# Side-chain recognition in a minibinder against an Fe-S metabolism associated protein

The target was the Fe-S metabolism associated domain-containing protein from the Bacteroidota/Chlorobiota group.

Target sequence: MTSPADTLDSRQRAIAEEFAFLTDWMLRYEHLIEHAKTMPPLAPEARTDDRLVRGCQSKVWLHTWQEDASGETRFRVEADSEAQIVRGLASLLVRALDGLPPDVVSDADLWFLKETGLAEHLSPNRANGLDAMVRQIREAAA

Starting minibinder sequence: MYKNSQEIFLAFREYYKDSEDIERTEETKRKFLKKAKDAFKGIGYSDEKARSYAELLYEIFIA

All structures and binding outcomes described here were predicted by computation, and none was measured.

## 1. E59->D

The first candidate carried E59->D in the binder's third helix, and the predicted effect was positive. The glutamate had rested against target Q84 and I85, hydrogen-bonded to their backbones and formed a salt bridge with target R126. Aspartate, one methylene shorter, gave up Q84 but kept the I85 contacts and the salt bridge, while its own backbone gained a hydrogen bond to R126. The backbone of binder A63 also reached target N125. The shorter acid probably let this end of the helix settle closer without sacrificing the charge pair. The candidate became the running best.

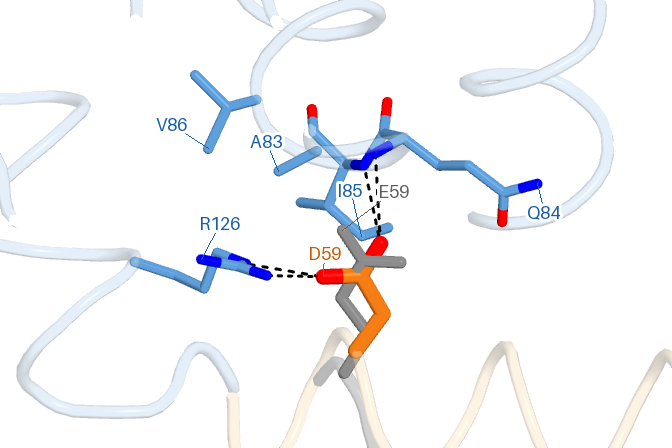
E59->D, with the old side chain in gray, the new one in orange, and target A83, Q84, I85, V86 and R126 in blue. The close-ups each come from a single predicted structure, whose polar contacts are dashed; the text follows the consensus of the predictions, so the two can differ.

## 2. S46->T

The loop mutation S46->T had a neutral predicted effect. Neither serine nor the slightly larger threonine made lasting contact with the target. Elsewhere, the backbone of binder A63 switched its hydrogen bond from target N125 to S123, with no evident benefit. The running best kept S46.

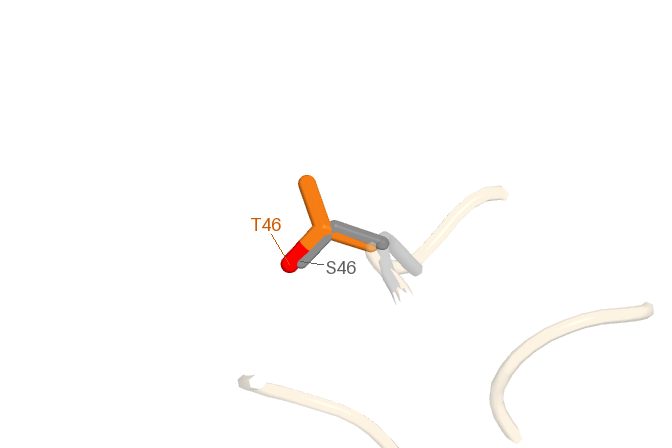
S46->T, with no target residue near enough to be drawn.

## 3. Q6->N

For Q6->N, in the first helix, the predicted effect was positive. Glutamine had hydrogen-bonded to the backbones of target T23 and W25, while lying against target D24 and bonding to it through its own backbone. Asparagine preserved all of this except the T23 bond.

The gains appeared farther away: binder E20 met target P124, and binder K49 formed a salt bridge with target E30. Binder A63 also exchanged target N125 for S123. A shorter amide may have allowed the whole binder to seat more favorably while still satisfying the target backbone. N6 joined D59 in the running best.

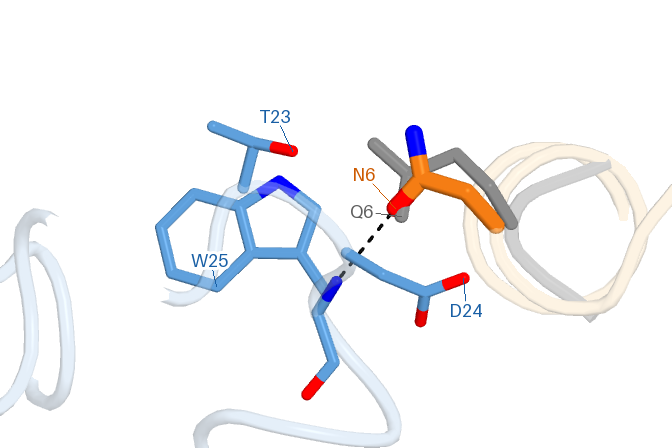
Q6->N beside target T23, D24 and W25.

## 4. Y53->W

Enlarging an aromatic residue of the third helix through Y53->W was neutral in the prediction. Tyrosine had lain against target M26 and E30 and hydrogen-bonded to E30. Tryptophan, which also combines a flat ring with a hydrogen-bond donor, did the same and extended to target L27. The added surface brought no clear advantage, and the running best retained Y53.

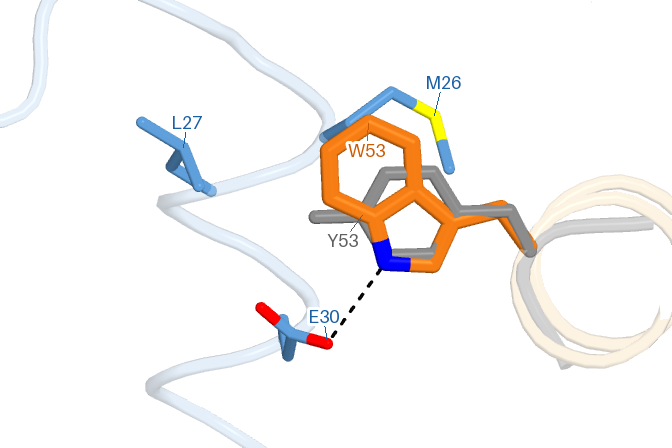
Y53->W with target M26, L27 and E30.

## 5. E20->K, Y53->M, L56->V and D59->S

This candidate combined E20->K in a loop with Y53->M, L56->V and D59->S in the third helix. The predicted effect was strongly negative. Lysine at position 20 lost the contact with target P124. Methionine at 53 remained against target M26 and E30 but could not donate the hydrogen bond to E30. Leucine at 56 had spanned target M26, Y29, E30, I33 and I85, whereas valine reached only M26 and I33. Serine at 59 kept the backbone bond to target R126 but lost the salt bridge and the I85 contacts.

Nonpolar coverage and polar pairing were thus eroded together, and the damage could not be assigned to any one mutation. None was carried forward.

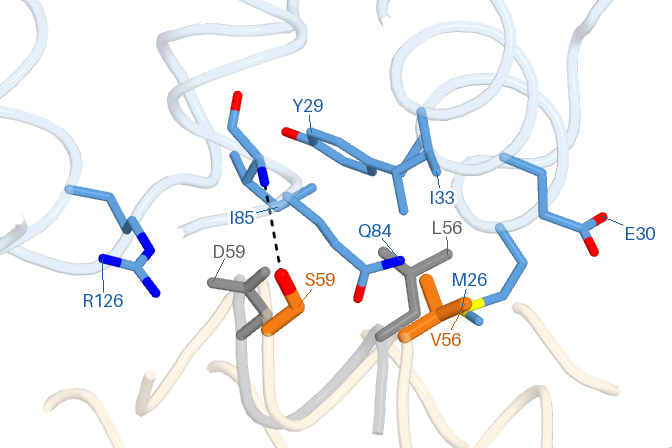
L56->V and D59->S among target M26, Y29, E30, I33, Q84, I85 and R126.

## 6. K35->L

The predicted effect of K35->L, in the second helix, was negligible. Neither the charged lysine nor the nonpolar leucine engaged the target steadily. The salt bridge between binder K49 and target E30 disappeared without an apparent penalty, suggesting that it contributed little. The running best was unchanged.

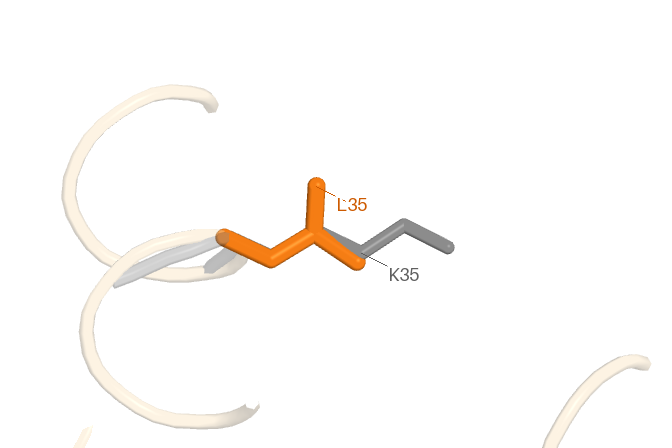
K35->L, at a site too far from the target for any of its residues to appear.

## 7. N6->W, S19->V, K49->Y and I62->Q

The mutations N6->W in the first helix, S19->V in a loop, and K49->Y and I62->Q in the third helix were made together, with a strongly negative predicted effect. The candidate could not be placed reliably on the target, so its new contacts were unknown.

In the running best, S19 had only grazed target S123 and P124, I62 had brushed S123, and K49 had paired with target E30. N6 had been more closely engaged, against target D24 and the backbone of W25. A bulky indole at that position was a plausible source of trouble, although this combination did not isolate it. The candidate was set aside.

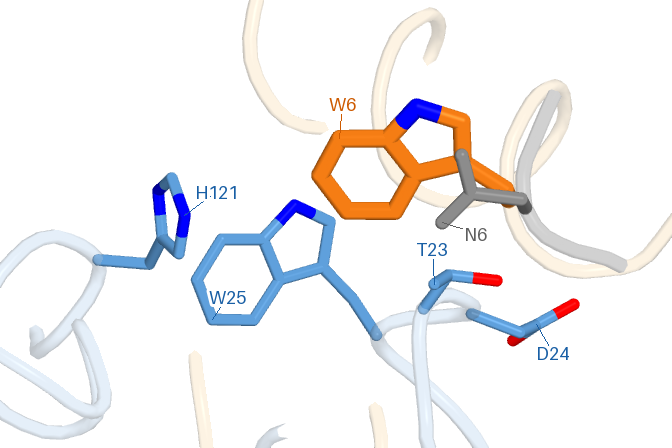
N6->W near target T23, D24, W25 and H121, with the variant superimposed on the earlier design's pose.

## 8. S52->E

Adding a negative charge to the third helix with S52->E had no appreciable predicted effect. Glutamate, like the serine before it, found no regular partner on the target. Binder E20 lost its contact with target P124, which therefore seemed dispensable. Serine stayed in the running best.

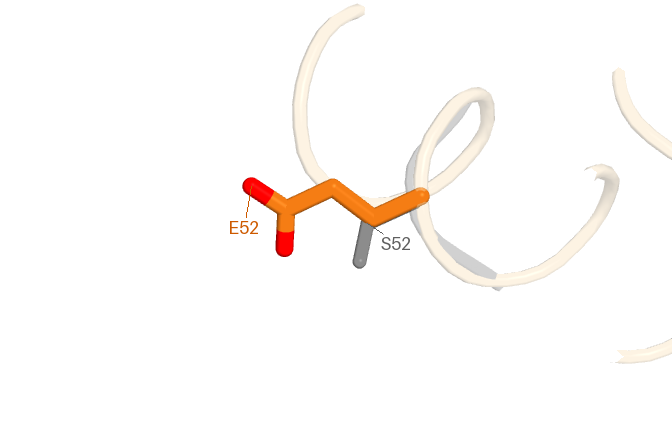
S52->E, with no target residue within drawing range.

## 9. N6->Y

On its own, N6->Y had a strongly negative predicted effect. Asparagine had fitted against target D24 and hydrogen-bonded to the backbone of target W25; with tyrosine, no dependable arrangement of the complex emerged. Both amides had been accommodated at this position, the shorter one more favorably, so the site probably needed a compact polar group able to approach the target backbone. The result also made it more plausible that tryptophan alone could have disrupted candidate 7. N6 was retained.

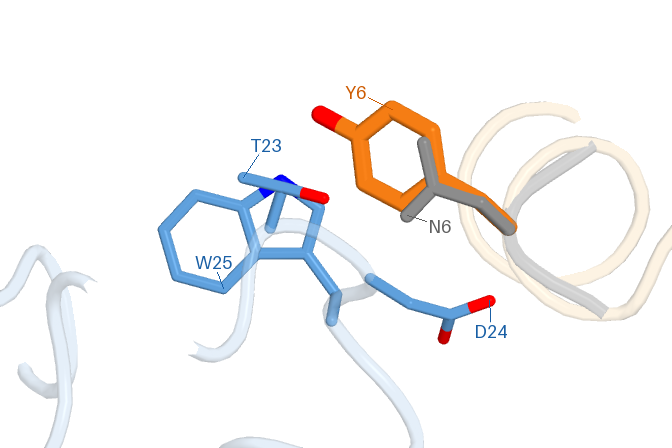
N6->Y beside target T23, D24 and W25, with the variant overlaid on the earlier design's pose.

## 10. M1->Q, L10->F, D47->P and Y53->W

The next candidate brought together M1->Q at the amino terminus, L10->F in the first helix, and D47->P and Y53->W in the third. Their joint predicted effect was positive. Positions 1 and 47 had no persistent target contacts before or after. Leucine at 10 had scarcely reached target W25, whereas phenylalanine lay against both W25 and H121. Tryptophan at 53 kept the contact with target M26 and the hydrogen bond to E30, but now leaned on L27 in place of E30.

Elsewhere, binder F61 met target H121, and binder N6 gained a hydrogen bond to the backbone of target T23 while losing its own backbone bond to D24. Binder S5 drew away from target M26.

Because Y53->W alone had been neutral, a fuller aromatic cluster around F10 was an attractive explanation, but the other mutations or their combination might also have contributed. All four entered the running best.

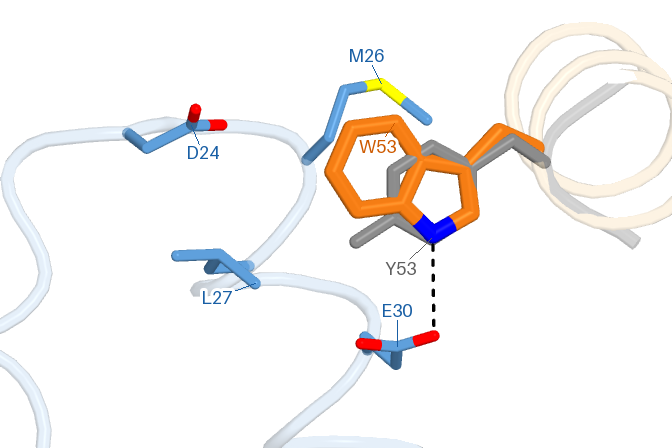
Y53->W with target D24, M26, L27 and E30.

## 11. L57->F

With L57->F in the third helix, the predicted effect was negative. Both side chains touched target M26, so the ring gained no new partner. Meanwhile, binder I60 lost contact with target L122 and binder F61 with target H121, although binder R13 gained a hydrogen bond to the backbone of target E120. The extra bulk probably disturbed the fit of the next helical turn. The running best kept leucine.

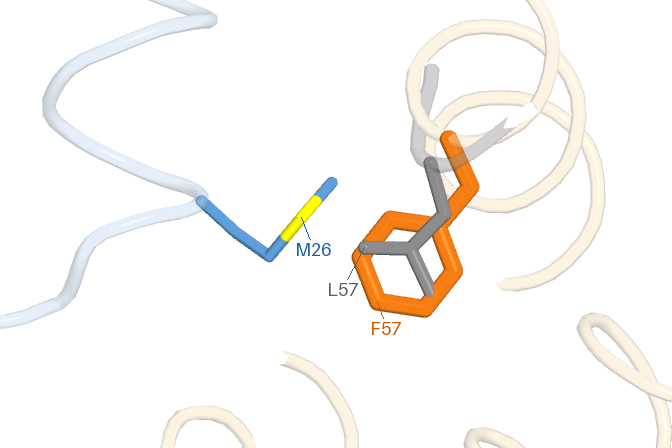
L57->F against target M26.

## 12. A63->V

At the binder's carboxyl terminus, A63->V had a neutral predicted effect. Alanine had hydrogen-bonded through its backbone to target S123 and N125. Valine kept the N125 bond and added contact with target R126. However, binder L56 and I60 both withdrew from target I85, and binder D59 lost its backbone bond to R126. Gains and losses may have offset each other, and the mutation was not adopted.

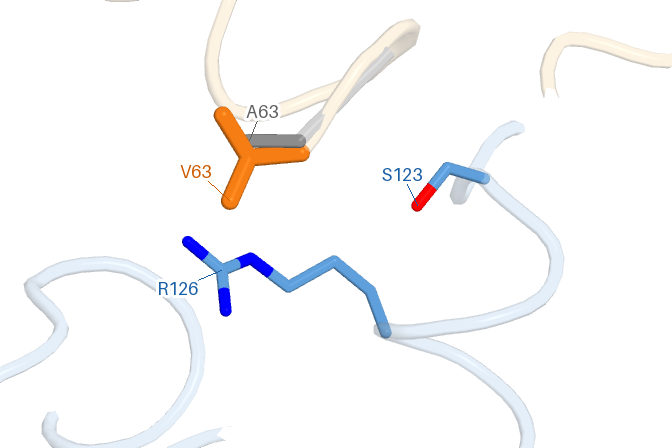
A63->V near target S123 and R126.

## 13. F9->G

Removing a side chain from the first helix through F9->G produced a large negative predicted effect. Phenylalanine had nestled among target W25, Y29 and H121, while glycine only skimmed W25 and M26. The binder shifted, and its N6 lost the hydrogen bonds to the backbones of target T23 and W25. Binder E20 moved from target P124 to N125, binder D59 bonded to target Q84, and binder F61 met target W25, but these contacts did not compensate.

The ring appeared to anchor the binder's orientation, and glycine may also have weakened the helix. F9 remained in the running best.

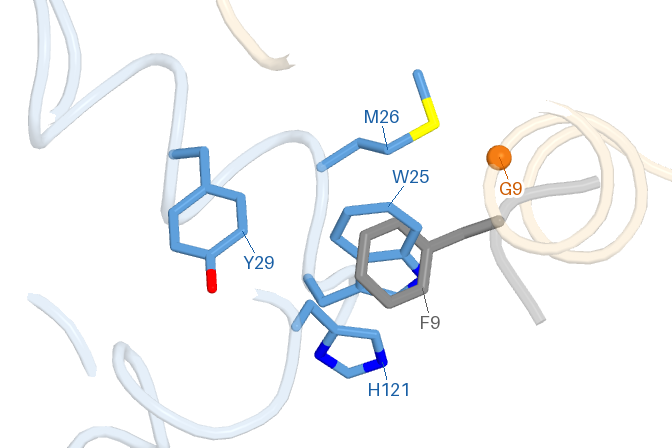
F9->G among target W25, M26, Y29 and H121.

## 14. R24->K

The conservative loop mutation R24->K left the prediction essentially unchanged. Arginine had made marginal contact with target N125, and lysine made similarly faint contact with target Q57 and N125. This peripheral position seemed indifferent to which basic group it carried, and arginine stayed.

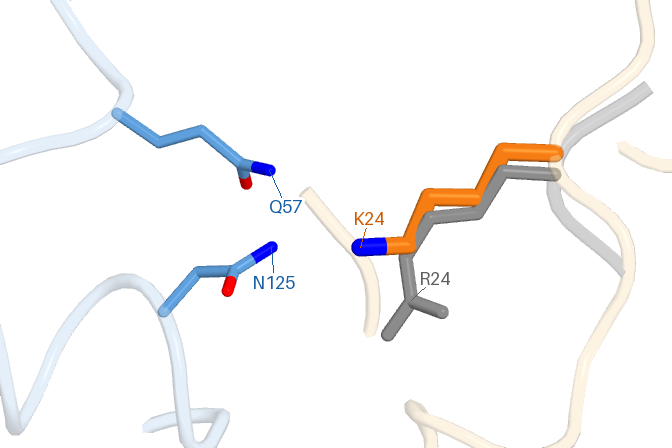
R24->K near target Q57 and N125.

## 15. R13->K

The same exchange in the first helix, R13->K, had a neutral predicted effect. Arginine had both lain against and hydrogen-bonded to target H121, and lysine reproduced these interactions. A long side chain ending in a donor apparently sufficed, with no special need for the guanidinium group. The running best kept R13.

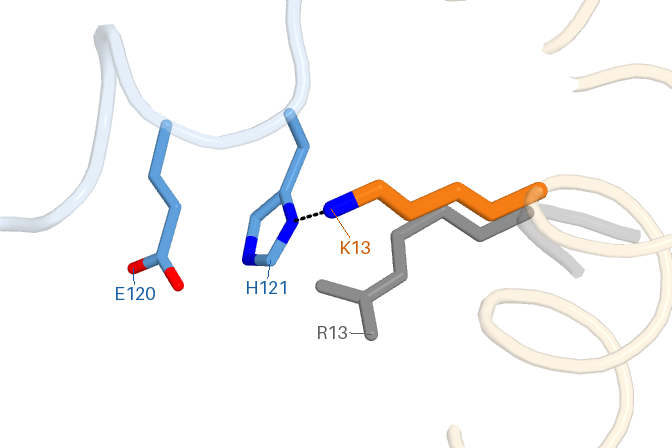
R13->K beside target E120 and H121.

## 16. F61->Y

For F61->Y, near the end of the third helix, the predicted effect was negligible. Either ring rested against target H121, and the added hydroxyl found no hydrogen-bond partner on the target. Phenylalanine was retained.

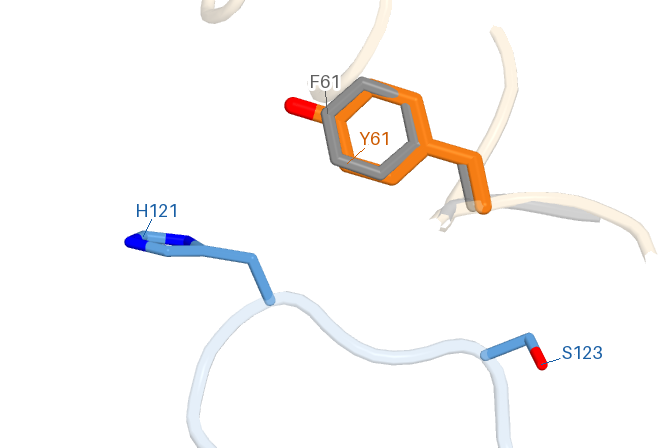
F61->Y with target H121 and S123.

## 17. K49->R

The third-helix mutation K49->R proved neutral in the prediction. Lysine had formed a salt bridge with target E30, whereas arginine hardly reached that residue. As in candidate 6, losing the pair carried no evident cost, perhaps because water competed effectively for the charges. The running best stood.

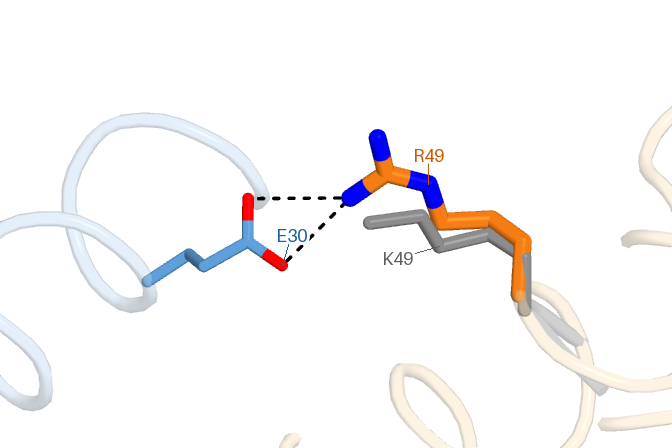
K49->R near target E30.

## 18. S5->Y, N6->Y, W53->V and A63->Y

This candidate joined S5->Y and N6->Y in the first helix with W53->V in the third and A63->Y at the terminus. The predicted effect was strongly negative, and no trustworthy placement on the target was obtained. Every replaced residue had made hydrogen bonds: S5 to target D24, N6 to the backbones of target T23 and W25, W53 to target E30, and A63, through its backbone, to target S123 and N125.

N6->Y alone had disrupted an earlier running best and may have been sufficient here, leaving the roles of the other mutations unresolved. None was kept.

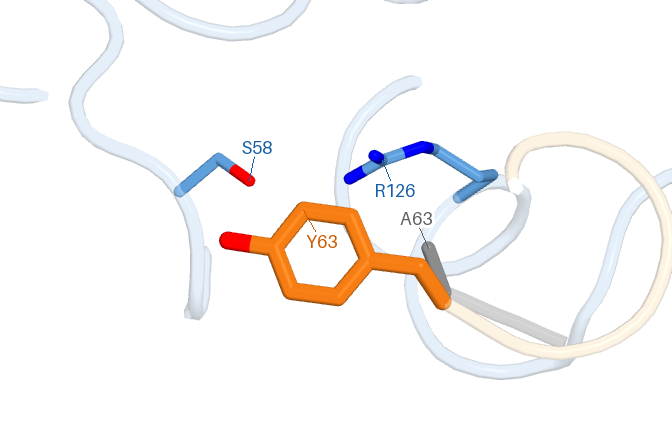
A63->Y near target S58 and R126, with the variant placed on the earlier design's pose.

## The resulting design and what the predictions favored

Candidate 10 was the best design overall, with predicted binding far better than that of the starting minibinder and a confidently modelled interface. It carried M1->Q, Q6->N, L10->F, D47->P, Y53->W and E59->D.

Final sequence: QYKNSNEIFFAFREYYKDSEDIERTEETKRKFLKKAKDAFKGIGYSPEKARSWAELLYDIFIA

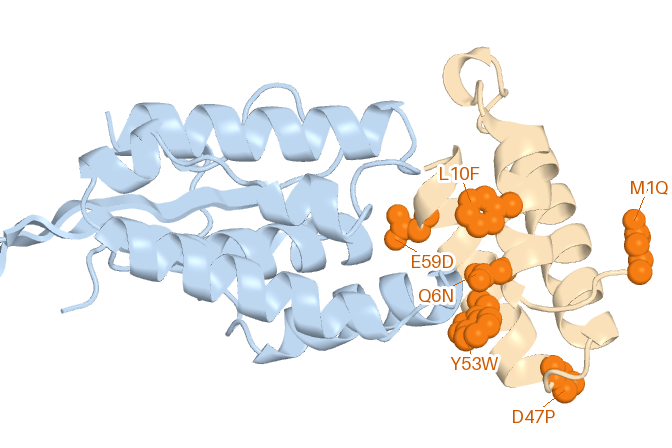
The whole final complex, with the target in pale blue, the binder in pale orange, and side chains that differ from the start as orange spheres.

On the binder's first helix, the predictions favored a short amide at position 6 to meet the target backbone at T23 and W25, and phenylalanine at 9 to sit among target W25, Y29 and H121. Phenylalanine at 10 extended that cluster, although its benefit was seen only in combination. Target H121 accepted either arginine or lysine at binder position 13, and either phenylalanine or tyrosine at 61.

On the third helix, they favored an aromatic hydrogen-bond donor at 53 facing target M26 and E30, and the shorter acid, aspartate, at 59 to pair with target R126. Binder L56, L57 and I60 supplied aliphatic cover for the surface formed by target M26, Y29, I33 and I85. The mutations tried singly at binder positions 24, 35, 46, 49, 52 and 63 made little difference.

The changes to avoid, according to the predictions, were a large aromatic residue at 6, removal of the side chain at 9, phenylalanine at 57, and the combined trimming of 53, 56 and 59 with charge reversal at 20. Overall, the modelled target favored short polar side chains at its backbone and at R126, with well-fitted nonpolar groups between them.